User: A methionine on one helix of this bacterial YCII-related domain-containing protein lies amid the nanobody's contacts. What are the sequences?

Target: MNEYALIMRHEDGTKIASPEQMQIWMKQTMDWIGSIAAQNKFVSGTGLPFDDALVVHSNNMVTNGPFGEIKETIGGFVIVKAESAHEAAEFAKGCPVLQGEGNTMEVRRIAKNDGTHQKFKRPL

Starting nanobody: QVQLQESGGGLVQAGGSLRLSCVASGRSISDSSMVWFRQAPGKERKFVAAIFSGKIIYAESVKGRFTISRDNAKNTVHLQMNSLKPEDTAVYYCHSVQKYDFGAYWGKGTQVTVSS

The predicted pose of the binder on its target:
């Protein structure tokens, strides 16, 4: 059993939808999370609002955020348990963010502090 | 921050009933995902029942015997457990995923022991 980040990439919903539509999307998202939690496979997550965001660059310049182009900006993520990335991707298919054309869910395995898979493992 | 506190566990004979409560503080559970899990010693935590939005789901092992309900006015979720069996013996945990920040919170658990 591994943990996977399901990363939501979309545009700022507050610029394209009414408050009522935003509530509908949030309710649908909570239902989706609830279905994963009912399988004991939800770990955690957070939304990342598009306001009050900055980007710090390697030269220490600070510019307005969030980072990314329209529909490629990270708007939030959840962490789930799955046996594989393909199982995690099946969970991701249920996310309401995918109702928006061009939006994506990126599936990324979270590194374990138990020495599996990664070259940054602790010494033996 | 959300704090969850379970109560209503105890010792009961097979065929008996218990009612568990999970009281949330800090935030409303309205529209939150609320789930009961249980864990027997040395076993993985297992799903029991969930209530979210307009849906209720039960594990097959408890369907027809357990009933989950939500009281938004008291910020409380209940698990009515009827026809209890020794295999229902476990620590029962309340779990919540909160609206907006997707925070996942666990209660400390309440012990349920079903004797023969």
């Amino acid at each position: 059993m591994n943990e996977y980040a399901l990363i939501m990439r979309h545009e700022d919903g507050t610029k394209i939808a009414s408050p009522e539509q935003m509530q509908i999307w949030m309710k649908q998202t909570m239902d989706w999370i609830g279905s994963i939690a009912a399988q004991n496979k939800f770990v955690s997550g957070t939304g990342l609002p598009f306001d009050d965001a900055l980007v710090v660059h390697s030269n220490n310049m600070v510019t307005n955020g969030p980072f990314g182009e329209i529909k490629e900006t990270i708007g939030g993520f959840v962490i789930v348990k799955a046996e594989s990335a393909h199982e995690a991707a099946e969970f991701a298919k249920g996310c309401p963010v995918l109702q928006g054309e061009g939006n994506t869910m990126e599936v990324r395995r979270i590194a374990k502090n138990d020495g599996t898979h990664q070259k940054f493992k602790r010494p033996l | 921050q959300v704090q969850l506190q379970e109560s209503g566990g105890g010792l009961v004979q097979a065929g008996g009933s218990l009612r568990l409560s999970c009281v949330a503080s800090g935030r409303s559970i309205s529209d939150s995902s609320m789930v009961w899990f249980r864990q027997a010693p040395g076993k993985e935590r297992k799903f029991v029942a969930a209530i979210f939005s307009g849906k209720i789901i039960y594990a097959e092992s408890v369907k027809g015997r357990f009933t989950i309900s939500r009281d938004n006015a008291k910020n409380t979720v209940h698990l009515q457990m009827n026809s209890l069996k020794p295999e229902d013996t476990a620590v029962y945990y309340c779990h919540s995923v909160q609206k907006y920040d997707f925070g996942a919170y666990w209660g400390k658990g309440t012990q349920v022991t079903v004797s023969s």

Advisor: The nanobody covers that helix and the neighbouring strands. Structures and outcomes here are all predictions, with no measured affinities behind them. Numbering is sequential along each chain, not an antibody scheme. Each round changes the baseline, the best nanobody so far.

User: The first round changes CDR3 Gln98, which grazes target Met30, to Glu. Is that an improvement?

Advisor: No, predicted binding is neither better nor worse. Glu also just brushes Met30, so its charge probably matters little. Gln stays.

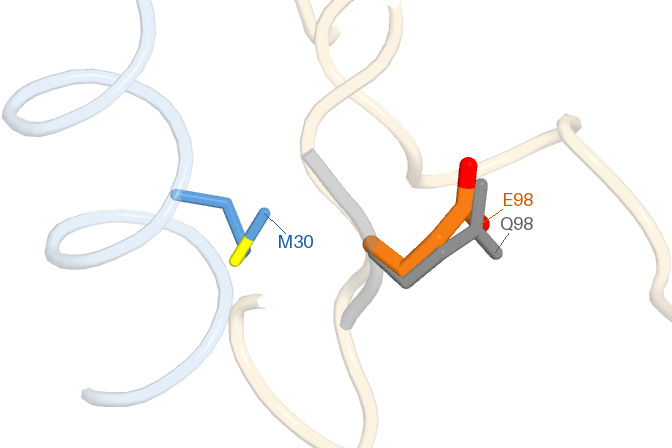
Gln98 to Glu beside target Met30, with the old side chain gray, the new one orange and target residues blue. Here and below, any dashes link polar atoms that lie close in one sampled model; the description keeps to bonds found in a majority of the models.

User: CDR2 Phe52 lies against target Asp31, Gly34 and Ser35, and CDR3 Tyr100 against target Met26. What is the net effect of Phe52 to Ala with Tyr100 to Trp?

Advisor: A large predicted loss, with no reliable pose. Ala may leave the helix uncovered, or Trp may crowd its neighbours; either could be responsible.

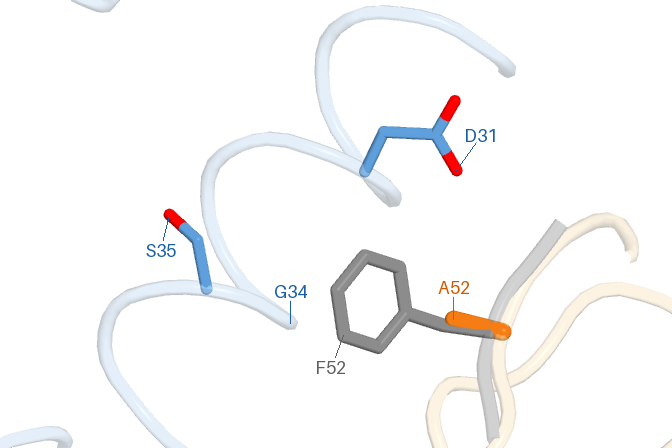
Phe52 to Ala with target Asp31, Gly34 and Ser35.

User: CDR3 Val97 touches target Met30, Ile33 and Phe42. Claim: Val97 to Tyr binds better. Agree or disagree?

Advisor: Disagree; it is predicted to bind far worse, with no settled placement. Tyr is probably too large for this hydrophobic recess.

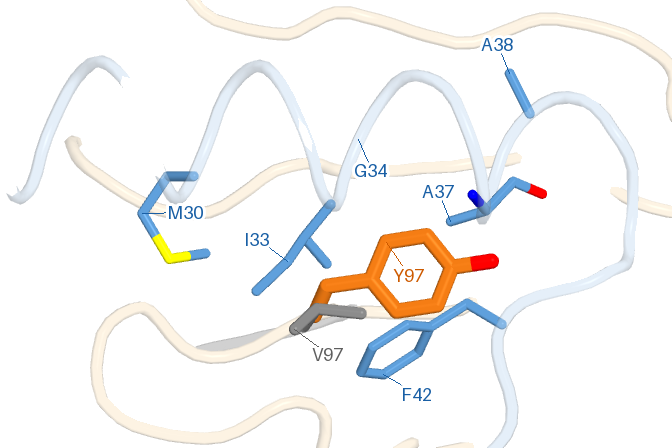
Val97 to Tyr with target Met30, Ile33 and Phe42.

User: CDR3 Phe102 contacts target Met26, Thr29, Met30, Ile33, Gly45 and Thr46. Should I expect Phe102 to Ser to boost binding?

Advisor: No, expect a steep decline and an uncertain pose. Small, polar Ser presumably cannot fill the space between helix and strand.

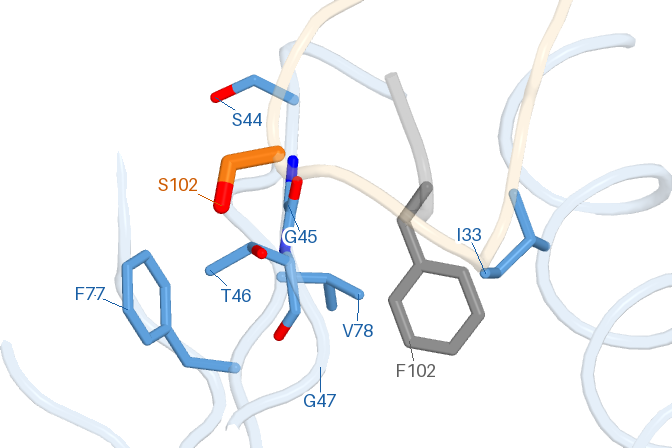
Phe102 to Ser with target Ile33, Gly45 and Thr46.

User: Back at Val97, against target Met30, Ile33 and Phe42, does Val97 to Asn leave binding intact?

Advisor: No, predicted binding is badly impaired and the docking is unresolved. Asn is nearer Val in size, but its amide likely lacks hydrogen-bond partners here.

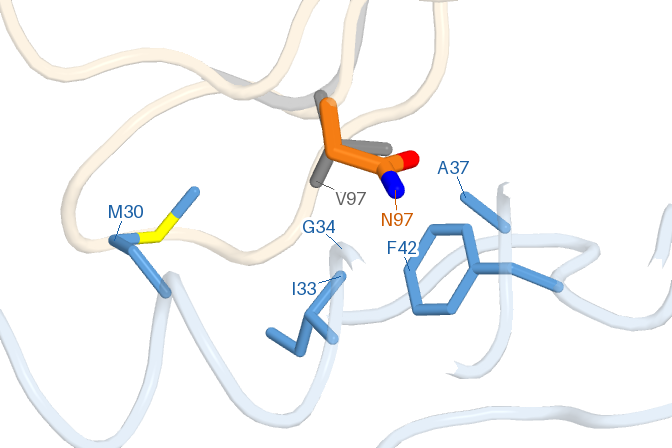
Val97 to Asn with target Met30, Ile33 and Phe42.

User: CDR3 Lys99 rests on target Met26 and Met30. Is Lys99 to Pro an improvement?

Advisor: Yes, a predicted improvement, and the new baseline. Pro keeps both methionine contacts. Binder Tyr100 gains a backbone-to-backbone hydrogen bond with target Gly47, and binder Phe102 reaches target Val78. Proline restricts the backbone, which may hold the loop in a shape that fits the strand.

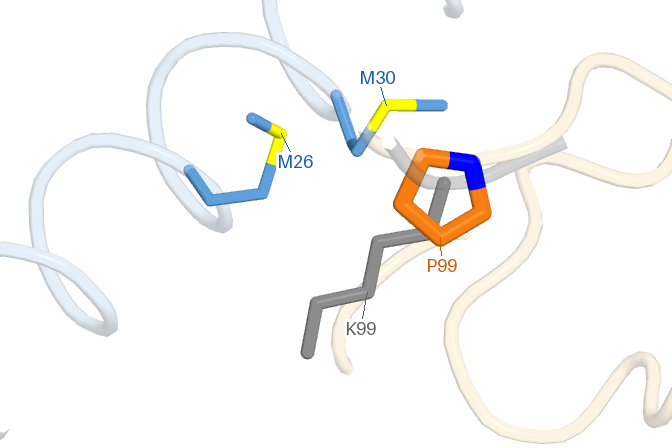
Lys99 to Pro with target Met26 and Met30.

User: Gln98 still only skims target Met30. What is the net effect of Gln98 to Tyr?

Advisor: A large computed loss, with no dependable pose. So slight a contact does not explain it; perhaps a bulky ring disturbs the loop itself.

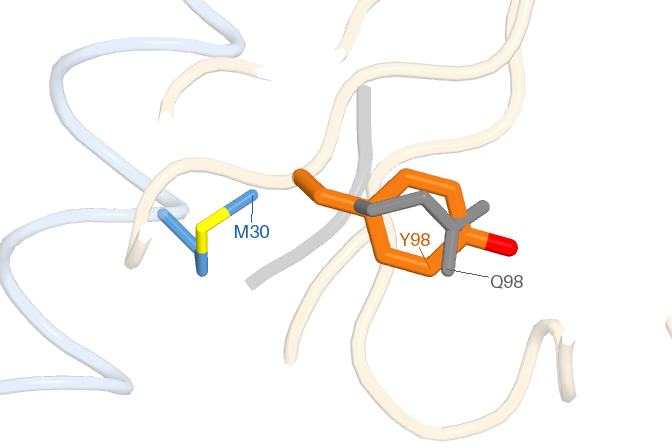
Gln98 to Tyr beside target Met30.

User: CDR3 Ala104 sits against target Phe42. Claim: Ala104 to Ile binds better.

Advisor: Disagree; the prediction is far worse, and the arrangement is uncertain. The partner is hydrophobic, but there may be no room for a larger, branched side chain.

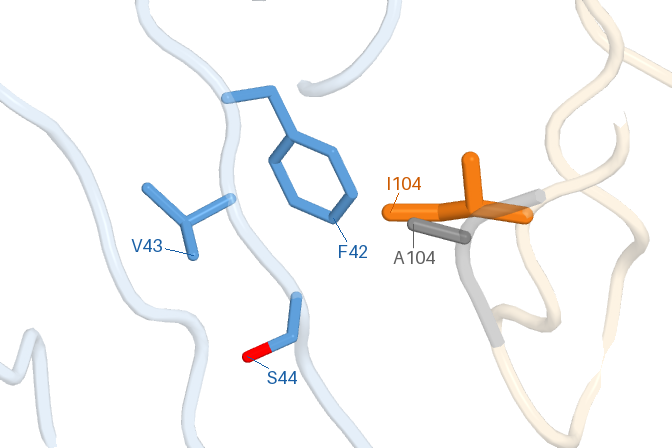
Ala104 to Ile with target Phe42, Val43 and Ser44.

User: CDR2 Ser53 touches target Lys27 and hydrogen-bonds to target Asp31, while Gln98 grazes target Met30. Should I expect a boost from Ser53 to Pro with Gln98 to Met?

Advisor: Yes, a boost is predicted, and both enter the baseline. Pro53 gives up the hydrogen bonds but lies against target Lys27 and Met30, while Met98 remains marginal. Binder Val35 and Phe37 gain contact with target Ala38. Better nonpolar packing may outweigh the lost bonds, though neither change is isolated.

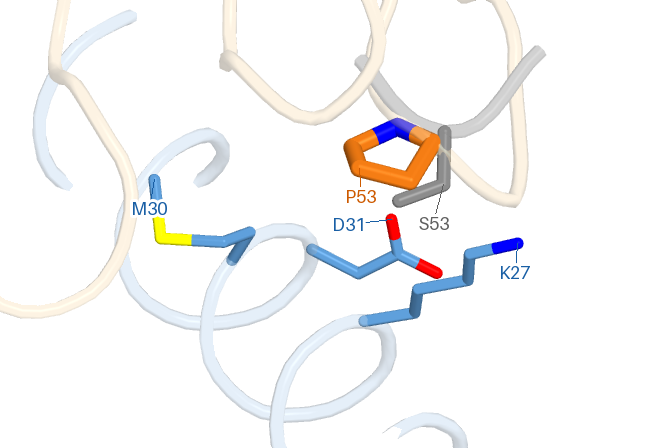
Ser53 to Pro with target Lys27, Met30 and Asp31.

User: Phe52 covers the target helix at Gly34, Val97 meets target Ile33 and Phe42, and Phe102 spans helix and strand. Do Phe52 to Val, Val97 to Thr and Phe102 to Tyr together leave binding intact?

Advisor: No, modelled binding falls sharply, without a convincing pose. Shrinking one ring and adding two hydroxyls at largely nonpolar contacts could each hurt.

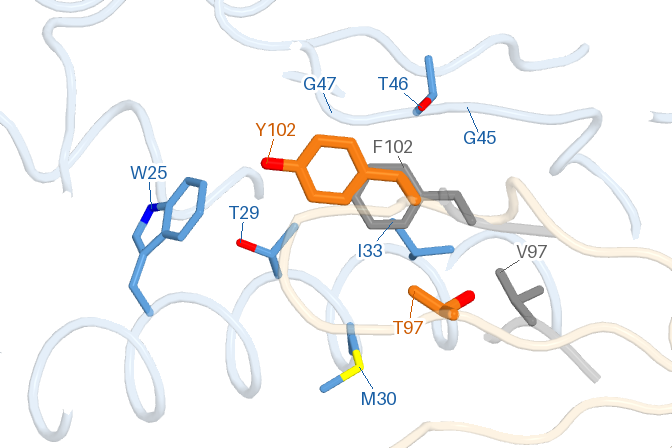
Phe102 to Tyr and Val97 to Thr with target Thr29, Met30 and Ile33.

User: CDR2 Gly54 hydrogen-bonds through its backbone to target Asp31, and CDR3 Asp101 brushes target Gly45 and Thr46, which Phe102 also contacts. Are Gly54 to Phe, Asp101 to Leu and Phe102 to Tyr an improvement?

Advisor: No, a large predicted regression, with no clear binding mode. Tyr102 recurs from the last round, so its hydroxyl is suspect, but the other changes may contribute.

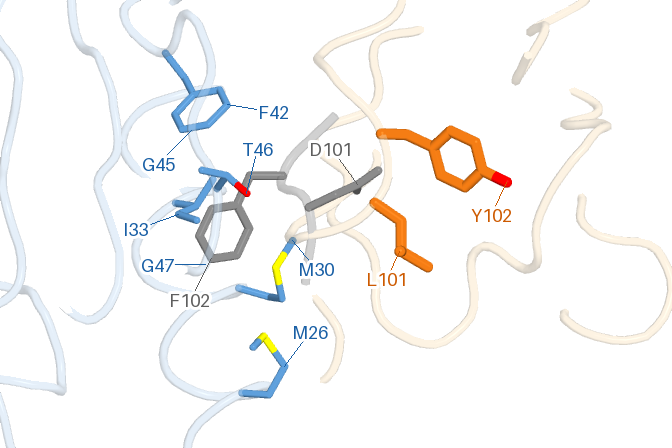
Phe102 to Tyr and Asp101 to Leu with target Ile33, Gly45 and Thr46.

User: What is the net effect of Phe52 to Tyr alone, where the ring meets target Asp31, Gly34 and Ser35?

Advisor: A large predicted loss, leaving the pose in doubt. Glycine's lack of a side chain lets a ring lie close to a helix, and that fit may not accommodate an extra hydroxyl.

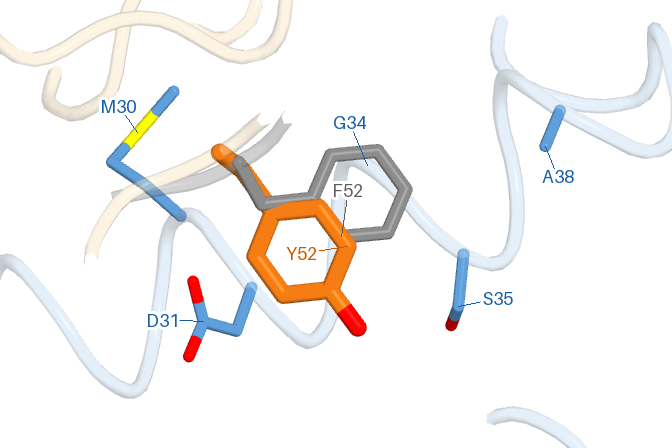
Phe52 to Tyr with target Asp31, Gly34 and Ser35.

User: CDR1 Ser32 skims target Met30. Gly54 bonds to target Asp31, which CDR2 Lys55 only grazes. Claim: Ser32 to Thr, Gly54 to Ile and Lys55 to Val make a better binder.

Advisor: Agree, it is predicted to bind better, and all three join the baseline. Ile54 keeps the backbone bond and lies against target Lys27, Gln28 and Asp31. Val55 adds another backbone bond to that aspartate. Thr32 makes no lasting contact, and binder Val35 loses target Ala37. A closer CDR2 fit is a plausible cause, but credit cannot be divided.

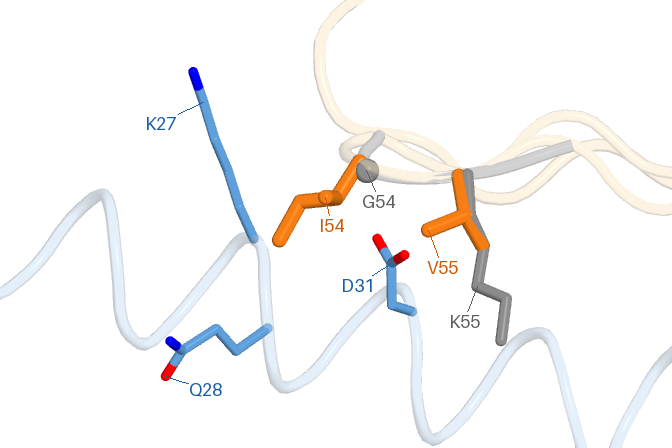
Gly54 to Ile and Lys55 to Val with target Lys27, Gln28 and Asp31.

User: Pro53 touches target Lys27 and Met30, Tyr100 meets target Met26 and Gly47, and Phe102 now reaches target Met8 too. Should I expect a boost from Pro53 to Glu, Tyr100 to Phe and Phe102 to Ile?

Advisor: No, expect a severe decline, with no trustworthy placement. Ile may not fill the ring's space, and Glu brings charge near target Asp31, but no change is isolated.

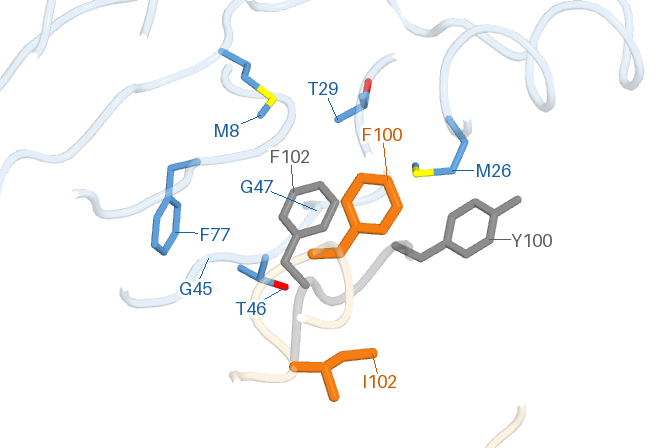
Phe102 to Ile and Tyr100 to Phe with target Met8, Met26 and Gly47.

User: The binder's own Asp31, in CDR1, touches target Lys27. Does Asp31 to Glu leave binding intact?

Advisor: Yes, it is essentially untouched in the prediction. Glu keeps that contact and adds a hydrogen bond to target Gln23, perhaps too exposed to water to help. Asp stays.

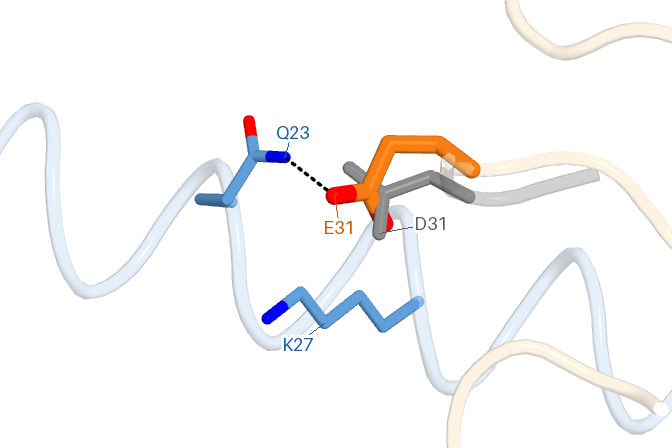
Binder Asp31 to Glu with target Gln23 and Lys27.

User: Asp101 skims target Gly45 through Gly47, and Phe102 sits between helix and strands. Is Asp101 to Asn with Phe102 to Ser an improvement?

Advisor: No, a large computed regression, with the docking unresolved. Ser102 alone fared as poorly earlier, so losing the ring probably suffices.

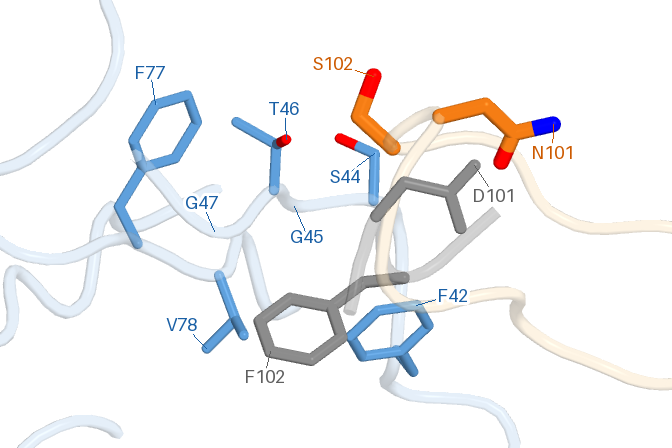
Phe102 to Ser and Asp101 to Asn with target Gly45, Thr46 and Val78.

User: Pro53, Pro99 and Phe102 all touch target Met30. What is the net effect of Pro53 to Lys, Pro99 to Tyr and Phe102 to Thr?

Advisor: A large predicted loss, with no credible pose. Removing both prolines and the ring likely loosens the loops and their packing, though the shares are unknown.

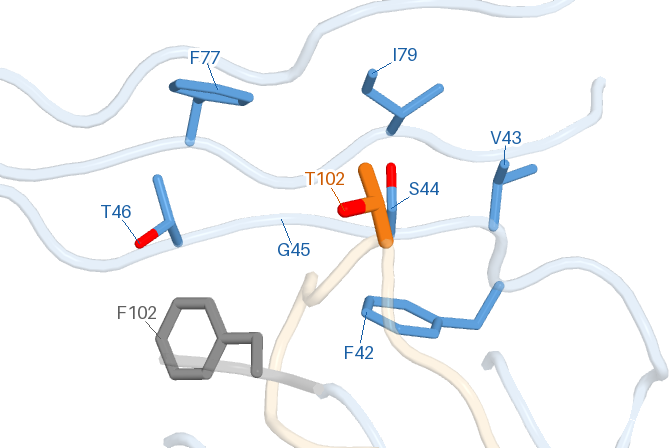
Phe102 to Thr with target Gly45, Thr46 and Phe77.

User: Which design comes out best, and what does this target want?

Advisor: The best carries Ser32 to Thr, Ser53 to Pro, Gly54 to Ile, Lys55 to Val, Gln98 to Met and Lys99 to Pro. It is predicted to bind far better than the start, with a confidently modelled interface.

Final nanobody: QVQLQESGGGLVQAGGSLRLSCVASGRSISDTSMVWFRQAPGKERKFVAAIFPIVIIYAESVKGRFTISRDNAKNTVHLQMNSLKPEDTAVYYCHSVMPYDFGAYWGKGTQVTVSS

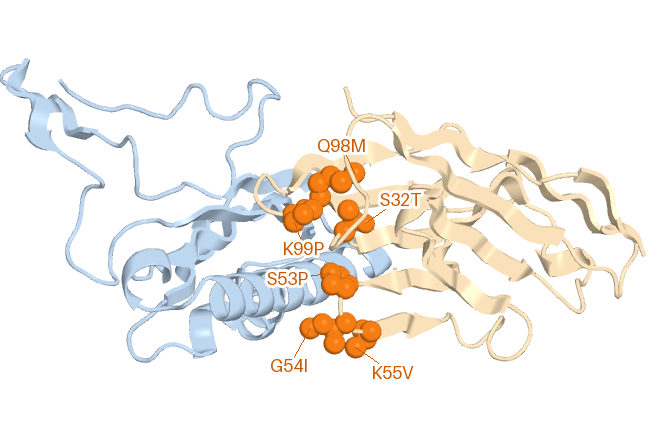
The whole final complex, target pale blue and binder pale orange, with side chains that differ from the start as orange spheres.

The predictions favor close nonpolar packing around target Met30 and Ile33. On the binder, that means Phe102 between helix and strands, Phe52 over target Gly34, and compact Val97 and Ala104 against target Phe42. They favor Pro99 on the two methionines, with Tyr100's backbone bonded to target Gly47. In CDR2 they favor Pro53, Ile54 and Val55, judged only in combinations, which cover the helix and offer backbone hydrogen bonds to target Asp31. They disfavor a polar residue at 97, added bulk at 97 or 104, Tyr at 52 or 98, and giving up Phe102.